# Nanobody changes against a bacterial N-acetyltransferase

The target is a bacterial N-acetyltransferase, or possibly one domain of it. The site spans strands, a helix and the end of the chain shown, and the binder is a 116-residue nanobody.

Target sequence: MGKIIDNTIARRFEMDLEGQIVFANYRIDQNILFINYVESPPELRGTGAAGKLMEGIMGIAKERSYKVVPICSYAVSWIRRHEEYQSLLV

Starting nanobody: EVQLVESGGGLVQAGGSLRLSCAASGSISGFVVTGWYRQAPGKQRVVVASILIGGLIVYSNSVKGRFTISRDNAKNTVYLQMNSLKPEDTAVYYCWLLTKNPERYWGQGTQVTVSS

Backbone model:
């Protein structure tokens, strides 16, 4: 449920929620994970889908020992509201 | 190309304070990370404190509550106020900037020595 796929070819994390894909474009450089853009399809707006994706991405960053740099305003705002993940920031 | 010059290091007794400064030769407002790393003898360079895009501020657990990072964009300067210093804080402290491209800029470092 809400499993995140690391699409390394497209450089994006993807989550399928009831047939709709929420995703985040990323770049990895020298163990830093840049979260460049987060997109939720219109069908998932207001459902918390992008937040679920962000939580999963931070879990992956912890598991893989990445440090995170949020680039887009959504990622910045989300991490600001979720202090438990801020220790993973660069 | 941006050049970084650290200052403010030195020898201080445990419990004391130091204020580090990092002057940049150009604007720092466009960097996605502005921060301080330190390298103790025989150890790897590790993050101390960072200001990220959007104003997020992060401290390593070992300095939280004792150190304060700040910046003055008008002066293109990043600061690290270090209070309640411990011998374990002894290290070379490096100013560090990161762009979104990414490009990394490092200062030459300033020595901080905390005696017991």
């Amino acid at each position: 449920m809400g499993k995140i796929i690391d699409n390394t070819i497209a450089r994006r994390f993807e989550m399928d929620l009831e047939g709709q894909i929420v995703f985040a474009n990323y770049r990895i450089d020298q163990n830093i994970l840049f979260i460049n853009y987060v997109e939720s399809p219109p069908e998932l707006r207001g459902t918390g889908a992008a937040g679920k994706l962000m939580e999963g991405i931070m879990g992956i960053a912890k598991e893989r020992s990445y440090k995170v740099v949020p680039i887009c305003s959504y990622a910045v705002s989300w991490i600001r509201r979720h202090e438990e993940y801020q220790s993973l920031l660069v | 190309e941006v050049q970084l010059v650290e200052s403010g290091g030195g020898l201080v007794q445990a419990g004391g304070s130091l204020r580090l400064s990092c002057a940049a030769s150009g604007s720092i407002s466009g960097f996605v990370v502005t921060g301080w790393y330190r390298q103790a003898p025989g150890k790897q360079r590790v993050v101390v404190a960072s200001i990220l895009i959007g104003g997020l501020i992060v401290y390593s657990n070992s300095v939280k509550g004792r150190f304060t990072i700040s910046r003055d964009n008008a002066k293109n300067t990043v600061y690290l106020q270090m209070n309640s210093l411990k011998p374990e804080d002894t290290a070379v402290y490096y100013c560090w900037l990161l762009t979104k491209n990414p490009e990394r800029y490092w200062g030459q470092g300033t020595q901080v020595t905390v005696s017991s």

Numbering runs sequentially along each chain, without an antibody scheme. The binder's CDR1 meets target V69 and I71, CDR2 lies against target V76, I79, R80, L89 and V90, and CDR3 reaches target R27, D29, Q30, I32 and F34.

Every structure and outcome here is a computed prediction, not a measurement. Each candidate is compared with the template, the best design so far, which at first is the starting nanobody.

## V32F/N101L

Binder V32 in CDR1 rests on target V69 and I71, and the backbone of N101 in CDR3 hydrogen-bonds to target R27. What do larger hydrophobic residues do here?

Result: The pair is computed to be strongly unfavorable. F32 holds only target I71, and L101 has no steady contact. The ring may fit poorly, though either change could be responsible.

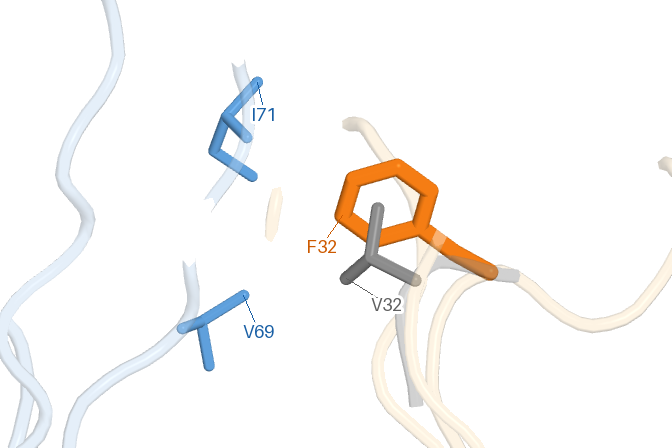
V32F beside target V69 and I71, with the old side chain gray, the new one orange and target residues blue. These views use one predicted model apiece and draw its polar contacts as dashes; the text counts only contacts that most of the models share.

## W96M/L98M

In CDR3, binder W96 covers target I32 and V90, while L98 touches target F34. Can flexible methionines fill these roles?

Result: The candidate is computed to be unfavorable. M96 loses steady contact, and M98 moves over to target I32 and V90. One slim chain probably replaces a broad ring poorly.

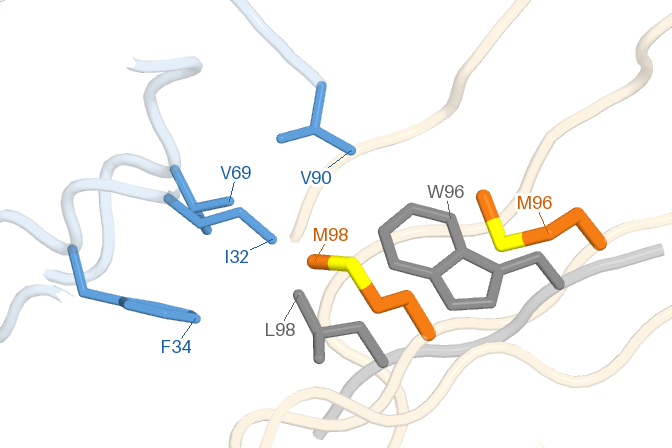
W96M/L98M with target I32, F34, V69 and V90.

## I53L/L56R

In CDR2, binder I53 grazes target P70, I71 and V76, and L56 nestles against target V76, I79, R80 and L89. How do an isomer and a positive charge fare?

Result: They are computed to be strongly unfavorable. The nanobody docks differently, with R56 at target D29 and Q30 and L53 making no lasting contact. Arginine likely suits neither the hydrophobic patch nor its neighbor, target R80.

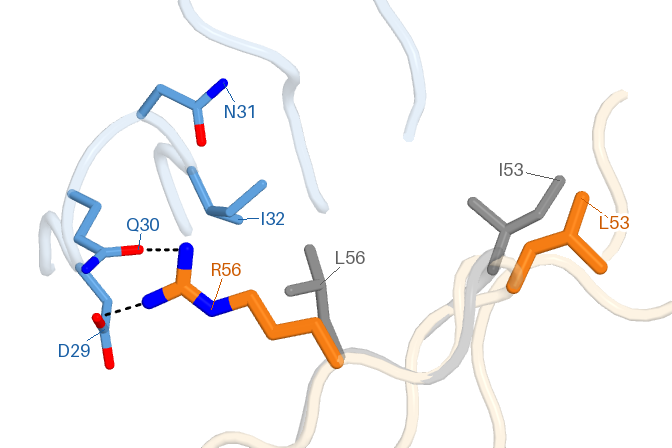
I53L/L56R near target D29, Q30 and I32, with the old binder laid onto the new pose.

## P102G/R104Y

Binder P102 in CDR3 leans on target D29 and F34. R104 forms a salt bridge with target D29 and hydrogen-bonds to it and Q30. What follows from glycine and tyrosine?

Result: This is computed to be strongly unfavorable. G102 only skims the target, and Y104 trades the polar bonds for packing on target I32. Losing proline may also loosen the loop.

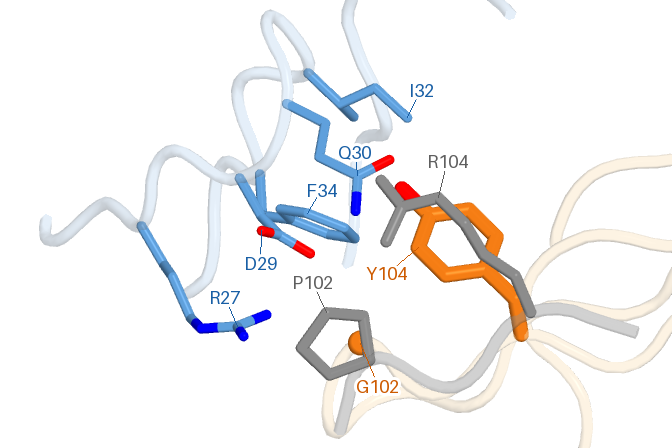
P102G/R104Y with target R27, D29, Q30, I32 and F34.

## S50R/L56I

In CDR2, binder S50 hydrogen-bonds to the backbone of target V90, and L56 sits on the V76, I79, R80 and L89 patch. Does a longer donor with a reshaped hydrophobe help?

Result: The combination is computed to be unfavorable. Both positions keep their partners, but binder V32, V33 and V58 lose packing. Accommodating the new shapes may displace these neighbors.

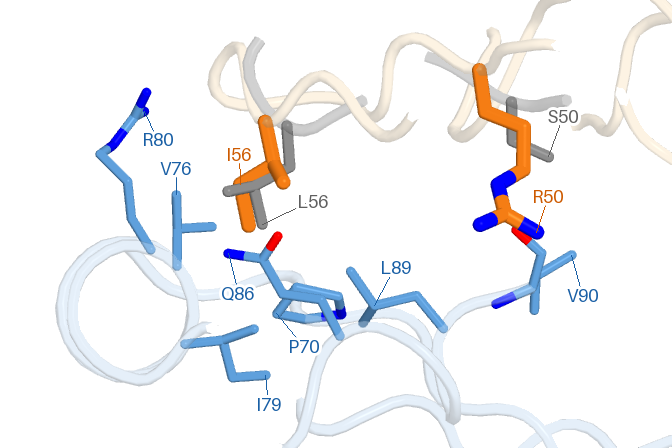
S50R/L56I with target V76, I79, R80, L89 and V90.

## N101R/R104K

Binder N101 bonds through its backbone to target R27, while R104 engages target D29 and Q30. What does rearranging CDR3's positive charge do?

Result: It is computed to be strongly unfavorable. R101 keeps the backbone bond, but K104 finds no steady partner. Lysine may be unable to reproduce arginine's spread of hydrogen bonds.

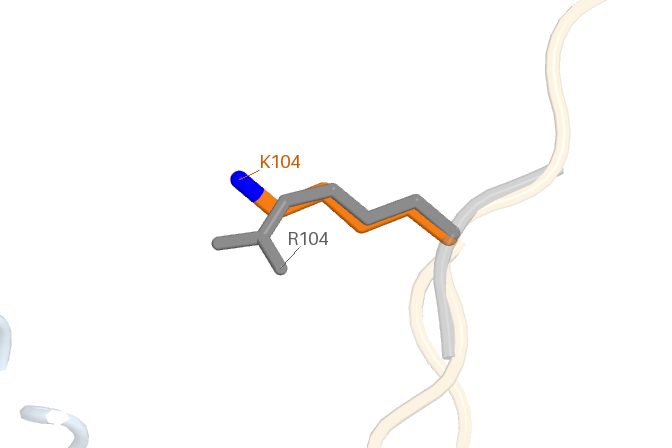
R104K with the old binder laid onto the new pose and no target residue close enough to draw.

## L98K/K100R

In CDR3, binder L98 contacts target F34, and K100 brushes target R27 and I71. How does the site respond to lysine and arginine?

Result: The changes are computed to be unfavorable. The pose shifts and K98 loses contact. R100 reaches target D29 and F34 but approaches the like-charged R27. Repulsion and lost hydrophobic packing may outweigh its new salt bridge.

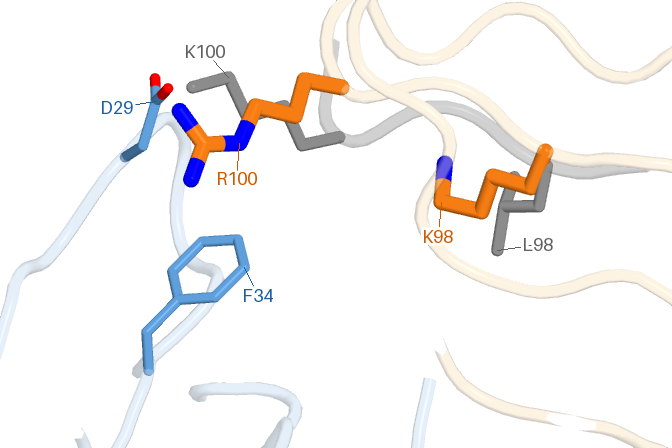
L98K/K100R near target D29 and F34, with the old binder laid onto the new pose.

## G54N/L56R

The backbone of binder G54 in CDR2 hydrogen-bonds to target R80, and L56 packs against the same helix. What if both become polar?

Result: The outcome is computed to be strongly unfavorable, and no reliable docking emerges. Contacts cannot explain it, though polar groups plausibly mismatch the surface around target V76 and I79.

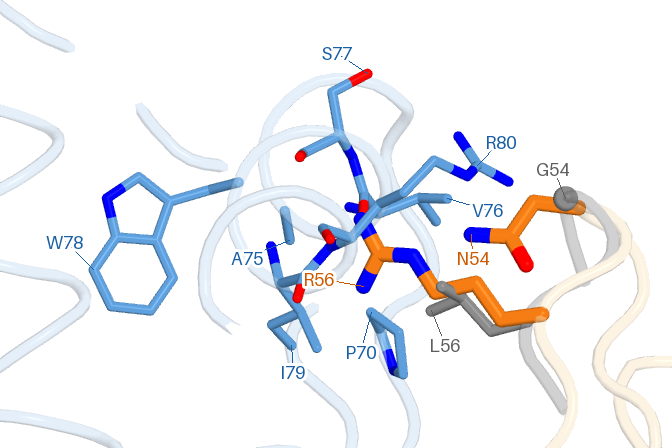
G54N/L56R laid onto the template's pose, near target P70, V76, I79 and R80.

## N101F/P102L

Binder N101 has its backbone bond to target R27, and P102 touches target D29 and F34. Does a more hydrophobic CDR3 tip suit them?

Result: This candidate is computed to be strongly unfavorable. Its placement is too uncertain to read contacts from. Removing proline's constraint may alter the loop.

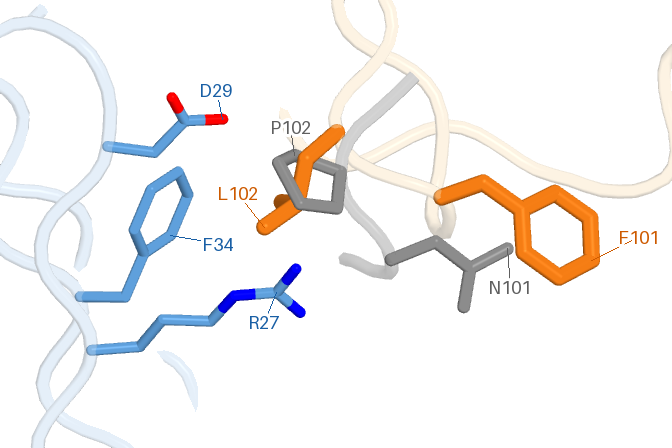
N101F/P102L with target R27, D29 and F34.

## S50Y/W96F

Binder S50 bonds to the backbone of target V90, which W96 covers along with target I32. What happens when one residue grows and the other shrinks?

Result: The exchange is computed to be strongly unfavorable. Y50 packs against and hydrogen-bonds to target L89 and V90, but F96 has no stable contact. As with methionine, the smaller residue may not reach.

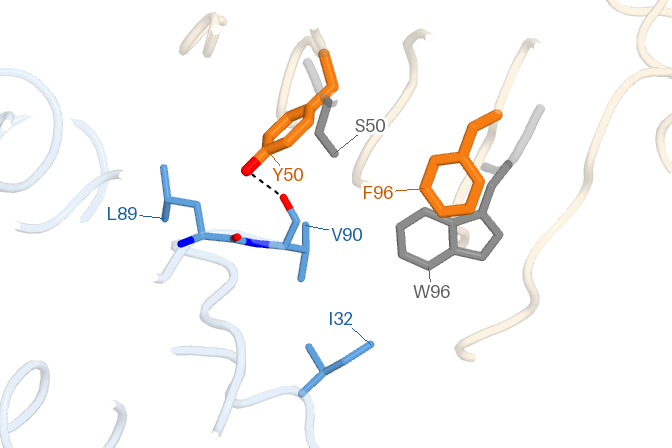
S50Y/W96F with target I32, L89 and V90.

## L52F/G54L

In CDR2, binder L52 touches target L89, while G54 offers only its backbone bond to target R80. What does extra hydrophobic bulk do?

Result: The pair is computed to be favorable and becomes the template. F52 spans target P70, L89 and V90. L54 keeps the backbone bond and adds packing on target S73 and V76. Fuller coverage probably explains the gain, which comes even as binder R104 loses its salt bridge.

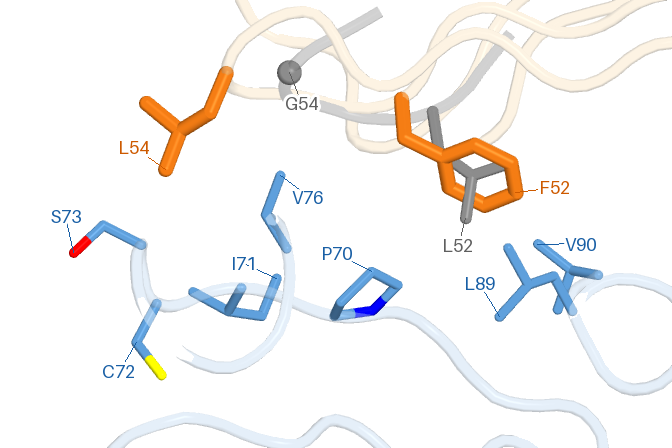
L52F/G54L with target P70, S73, V76, L89 and V90.

## I53P/N101S

In this template, binder I53 rests on target I71, and N101 hardly reaches target R27 and D29. How do proline and a small polar residue compare?

Result: Together they are computed to be favorable, and both carry forward. P53 contacts target V69 as well as I71, and the backbone of S101 bonds to target R27. Proline may steady CDR2, but its share cannot be separated from serine's.

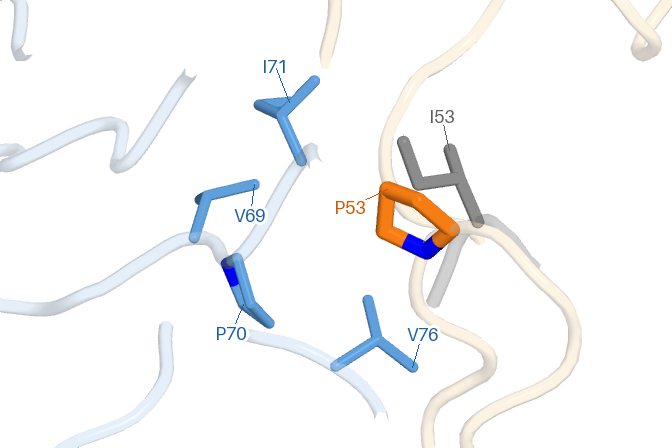
I53P with target V69, P70, I71 and V76.

## L56R/L98W

Binder L56 now lies on target I79 and R80, and L98 on target I32 and V90. Can arginine and tryptophan take their places?

Result: The changes are computed to be strongly unfavorable, leaving no dependable pose. Arginine near target R80 is again suspect, and tryptophan may crowd the strands.

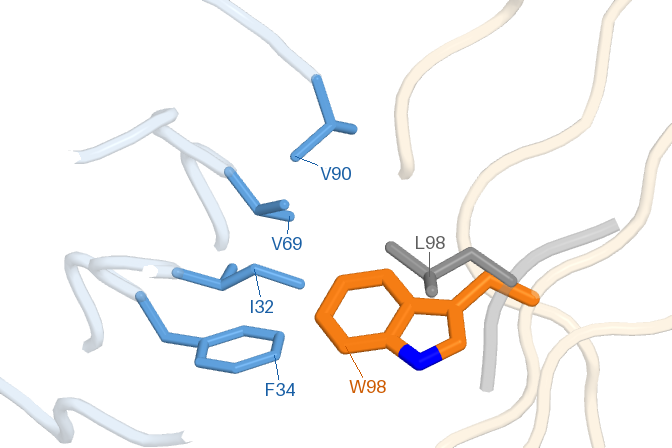
L98W laid onto the template's pose, near target I32, F34, V69 and V90.

## L56S/L98R

The same binder leucines cover target I79 and R80, and I32 and V90. What about a short polar residue and a long charged one?

Result: These too are computed to be strongly unfavorable, and the docking is unresolved. Stripping hydrophobic cover from both patches is a likely cause.

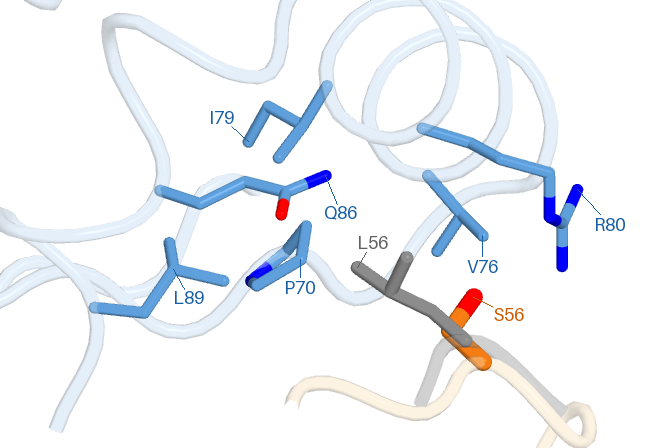
L56S laid onto the template's pose, near target V76, I79, R80 and L89.

## V32A/V58A

Binder V32 only grazes target F34, V69 and I71, while V58 in CDR2 touches target Q86. What does trimming both do?

Result: Trimming is computed to be unfavorable. A32 stays marginal, A58 leaves target Q86, and binder K64 loses a salt bridge to target E83. Even peripheral packing may help seat the nanobody.

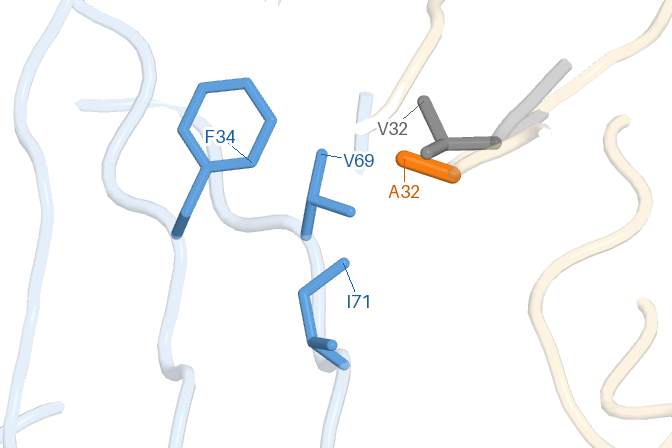
V32A with target F34, V69 and I71.

## V32L/F52Y

Binder V32 sits just short of target F34, V69 and I71, and F52 lies against target L89 and V90. What do an extra carbon and a hydroxyl bring?

Result: The candidate is computed to be favorable and is the new template. L32 packs against target F34 and I71. Y52 keeps target L89 and hydrogen-bonds to the backbone of V90. Leucine seems to close a gap while tyrosine adds a polar anchor.

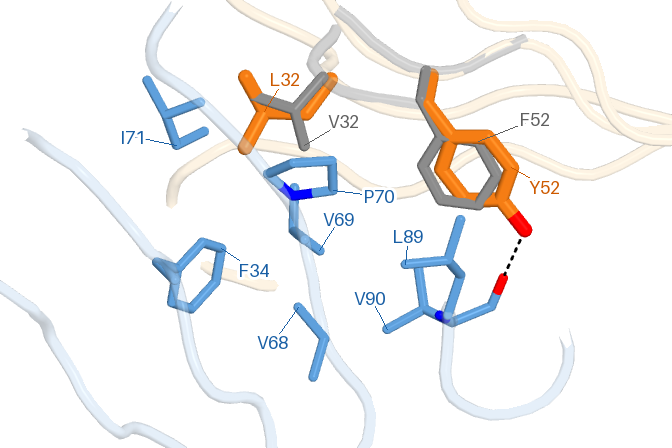
V32L/F52Y with target F34, V69, I71, L89 and V90.

## L32Y/P53R

Binder L32 contacts target F34 and I71, beside P53 on target V69 and I71. How do a ring and a charge fare on this patch?

Result: They are computed to be strongly unfavorable. Y32 keeps leucine's partners and adds target V69, but R53 makes only glancing contact. Losing proline's compact fit may matter, although the earlier aromatic at position 32 also belonged to a poorer candidate.

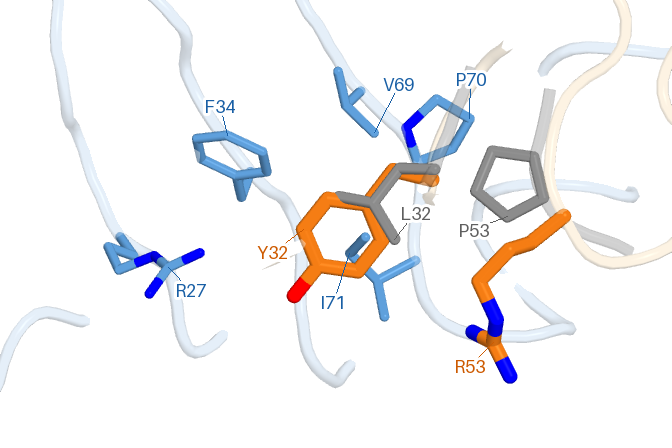
L32Y/P53R with target R27, F34, V69 and I71.

## L54I/L98F

Binder L54 covers target S73 and V76 and bonds to R80 through its backbone. L98 covers target I32 and V90. Do other hydrophobic shapes serve?

Result: The swap is computed to be unfavorable. I54 adds target C72 but loses the R80 bond. F98 adds target F34 and V69, while binder V33 and P102 lose their hold on those residues. The ring may simply displace its neighbors.

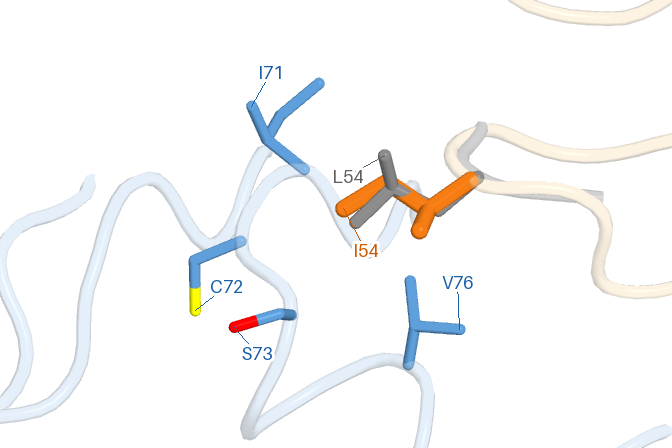
L54I with target I71, C72, S73 and V76.

## Y52W/P102G

Binder Y52 touches target L89 and bonds to V90. P102 packs on target D29, Q30, I32 and F34, with a backbone bond to Q30. What do a larger ring and a flexible backbone do?

Result: The combination is computed to be strongly unfavorable. W52 packs on target V69, L89 and V90 without the hydrogen bond, and G102 almost loses touch. The loss of proline's packing is a plausible cause, as with the earlier glycine.

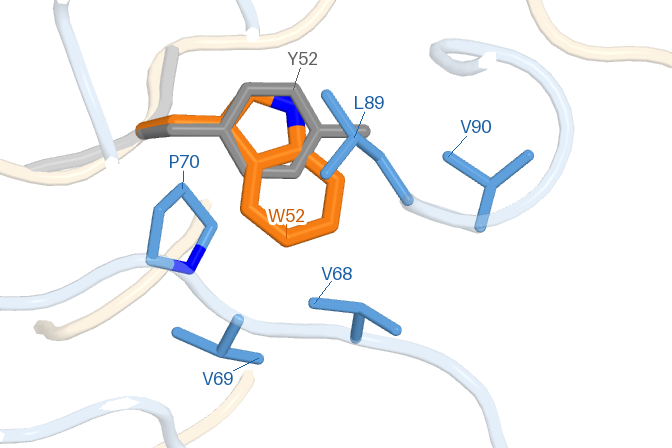
Y52W with target V69, P70, L89 and V90.

## The final design

The best design carries V32L/L52Y/I53P/G54L/N101S. It is computed to be far more favorable than the start, with a confidently predicted interface.

Final sequence: EVQLVESGGGLVQAGGSLRLSCAASGSISGFLVTGWYRQAPGKQRVVVASIYPLGLIVYSNSVKGRFTISRDNAKNTVYLQMNSLKPEDTAVYYCWLLTKSPERYWGQGTQVTVSS

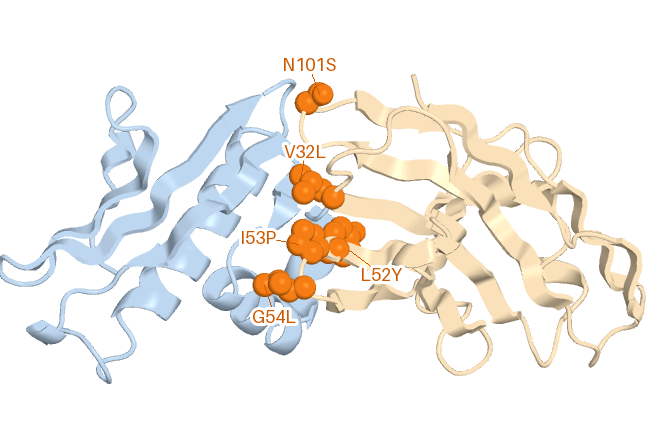
The final complex, with the target pale blue, the binder pale orange and side chains that differ from the start as orange spheres.

## What this target wants

The predictions favor closely fitted hydrophobic side chains with a few hydrogen bonds involving backbone. Because the changes come in pairs, each single-position preference is an inference.

On target F34, V69 and I71, they favor medium or compact residues: binder L32, V33 and P53. Target L89 and V90 suit an aromatic at binder position 52, with tyrosine also bonding to the backbone. The target helix from S73 to R80 suits leucines at binder positions 54 and 56, with V58 nearby on target Q86.

In CDR3, the predictions favor keeping W96 and L98 over target V90 and I32, and P102 against target D29, Q30, I32 and F34. Small, polar S101 fits beside K100, whose backbone bonds to target R27 in the final model.

They disfavor positive charge at binder positions 53, 56 and 98, aromatics at 32 and 98, bulk at 50 and 101, smaller residues at 96, and replacing P102. Added contacts count for little when they come at the cost of neighboring ones.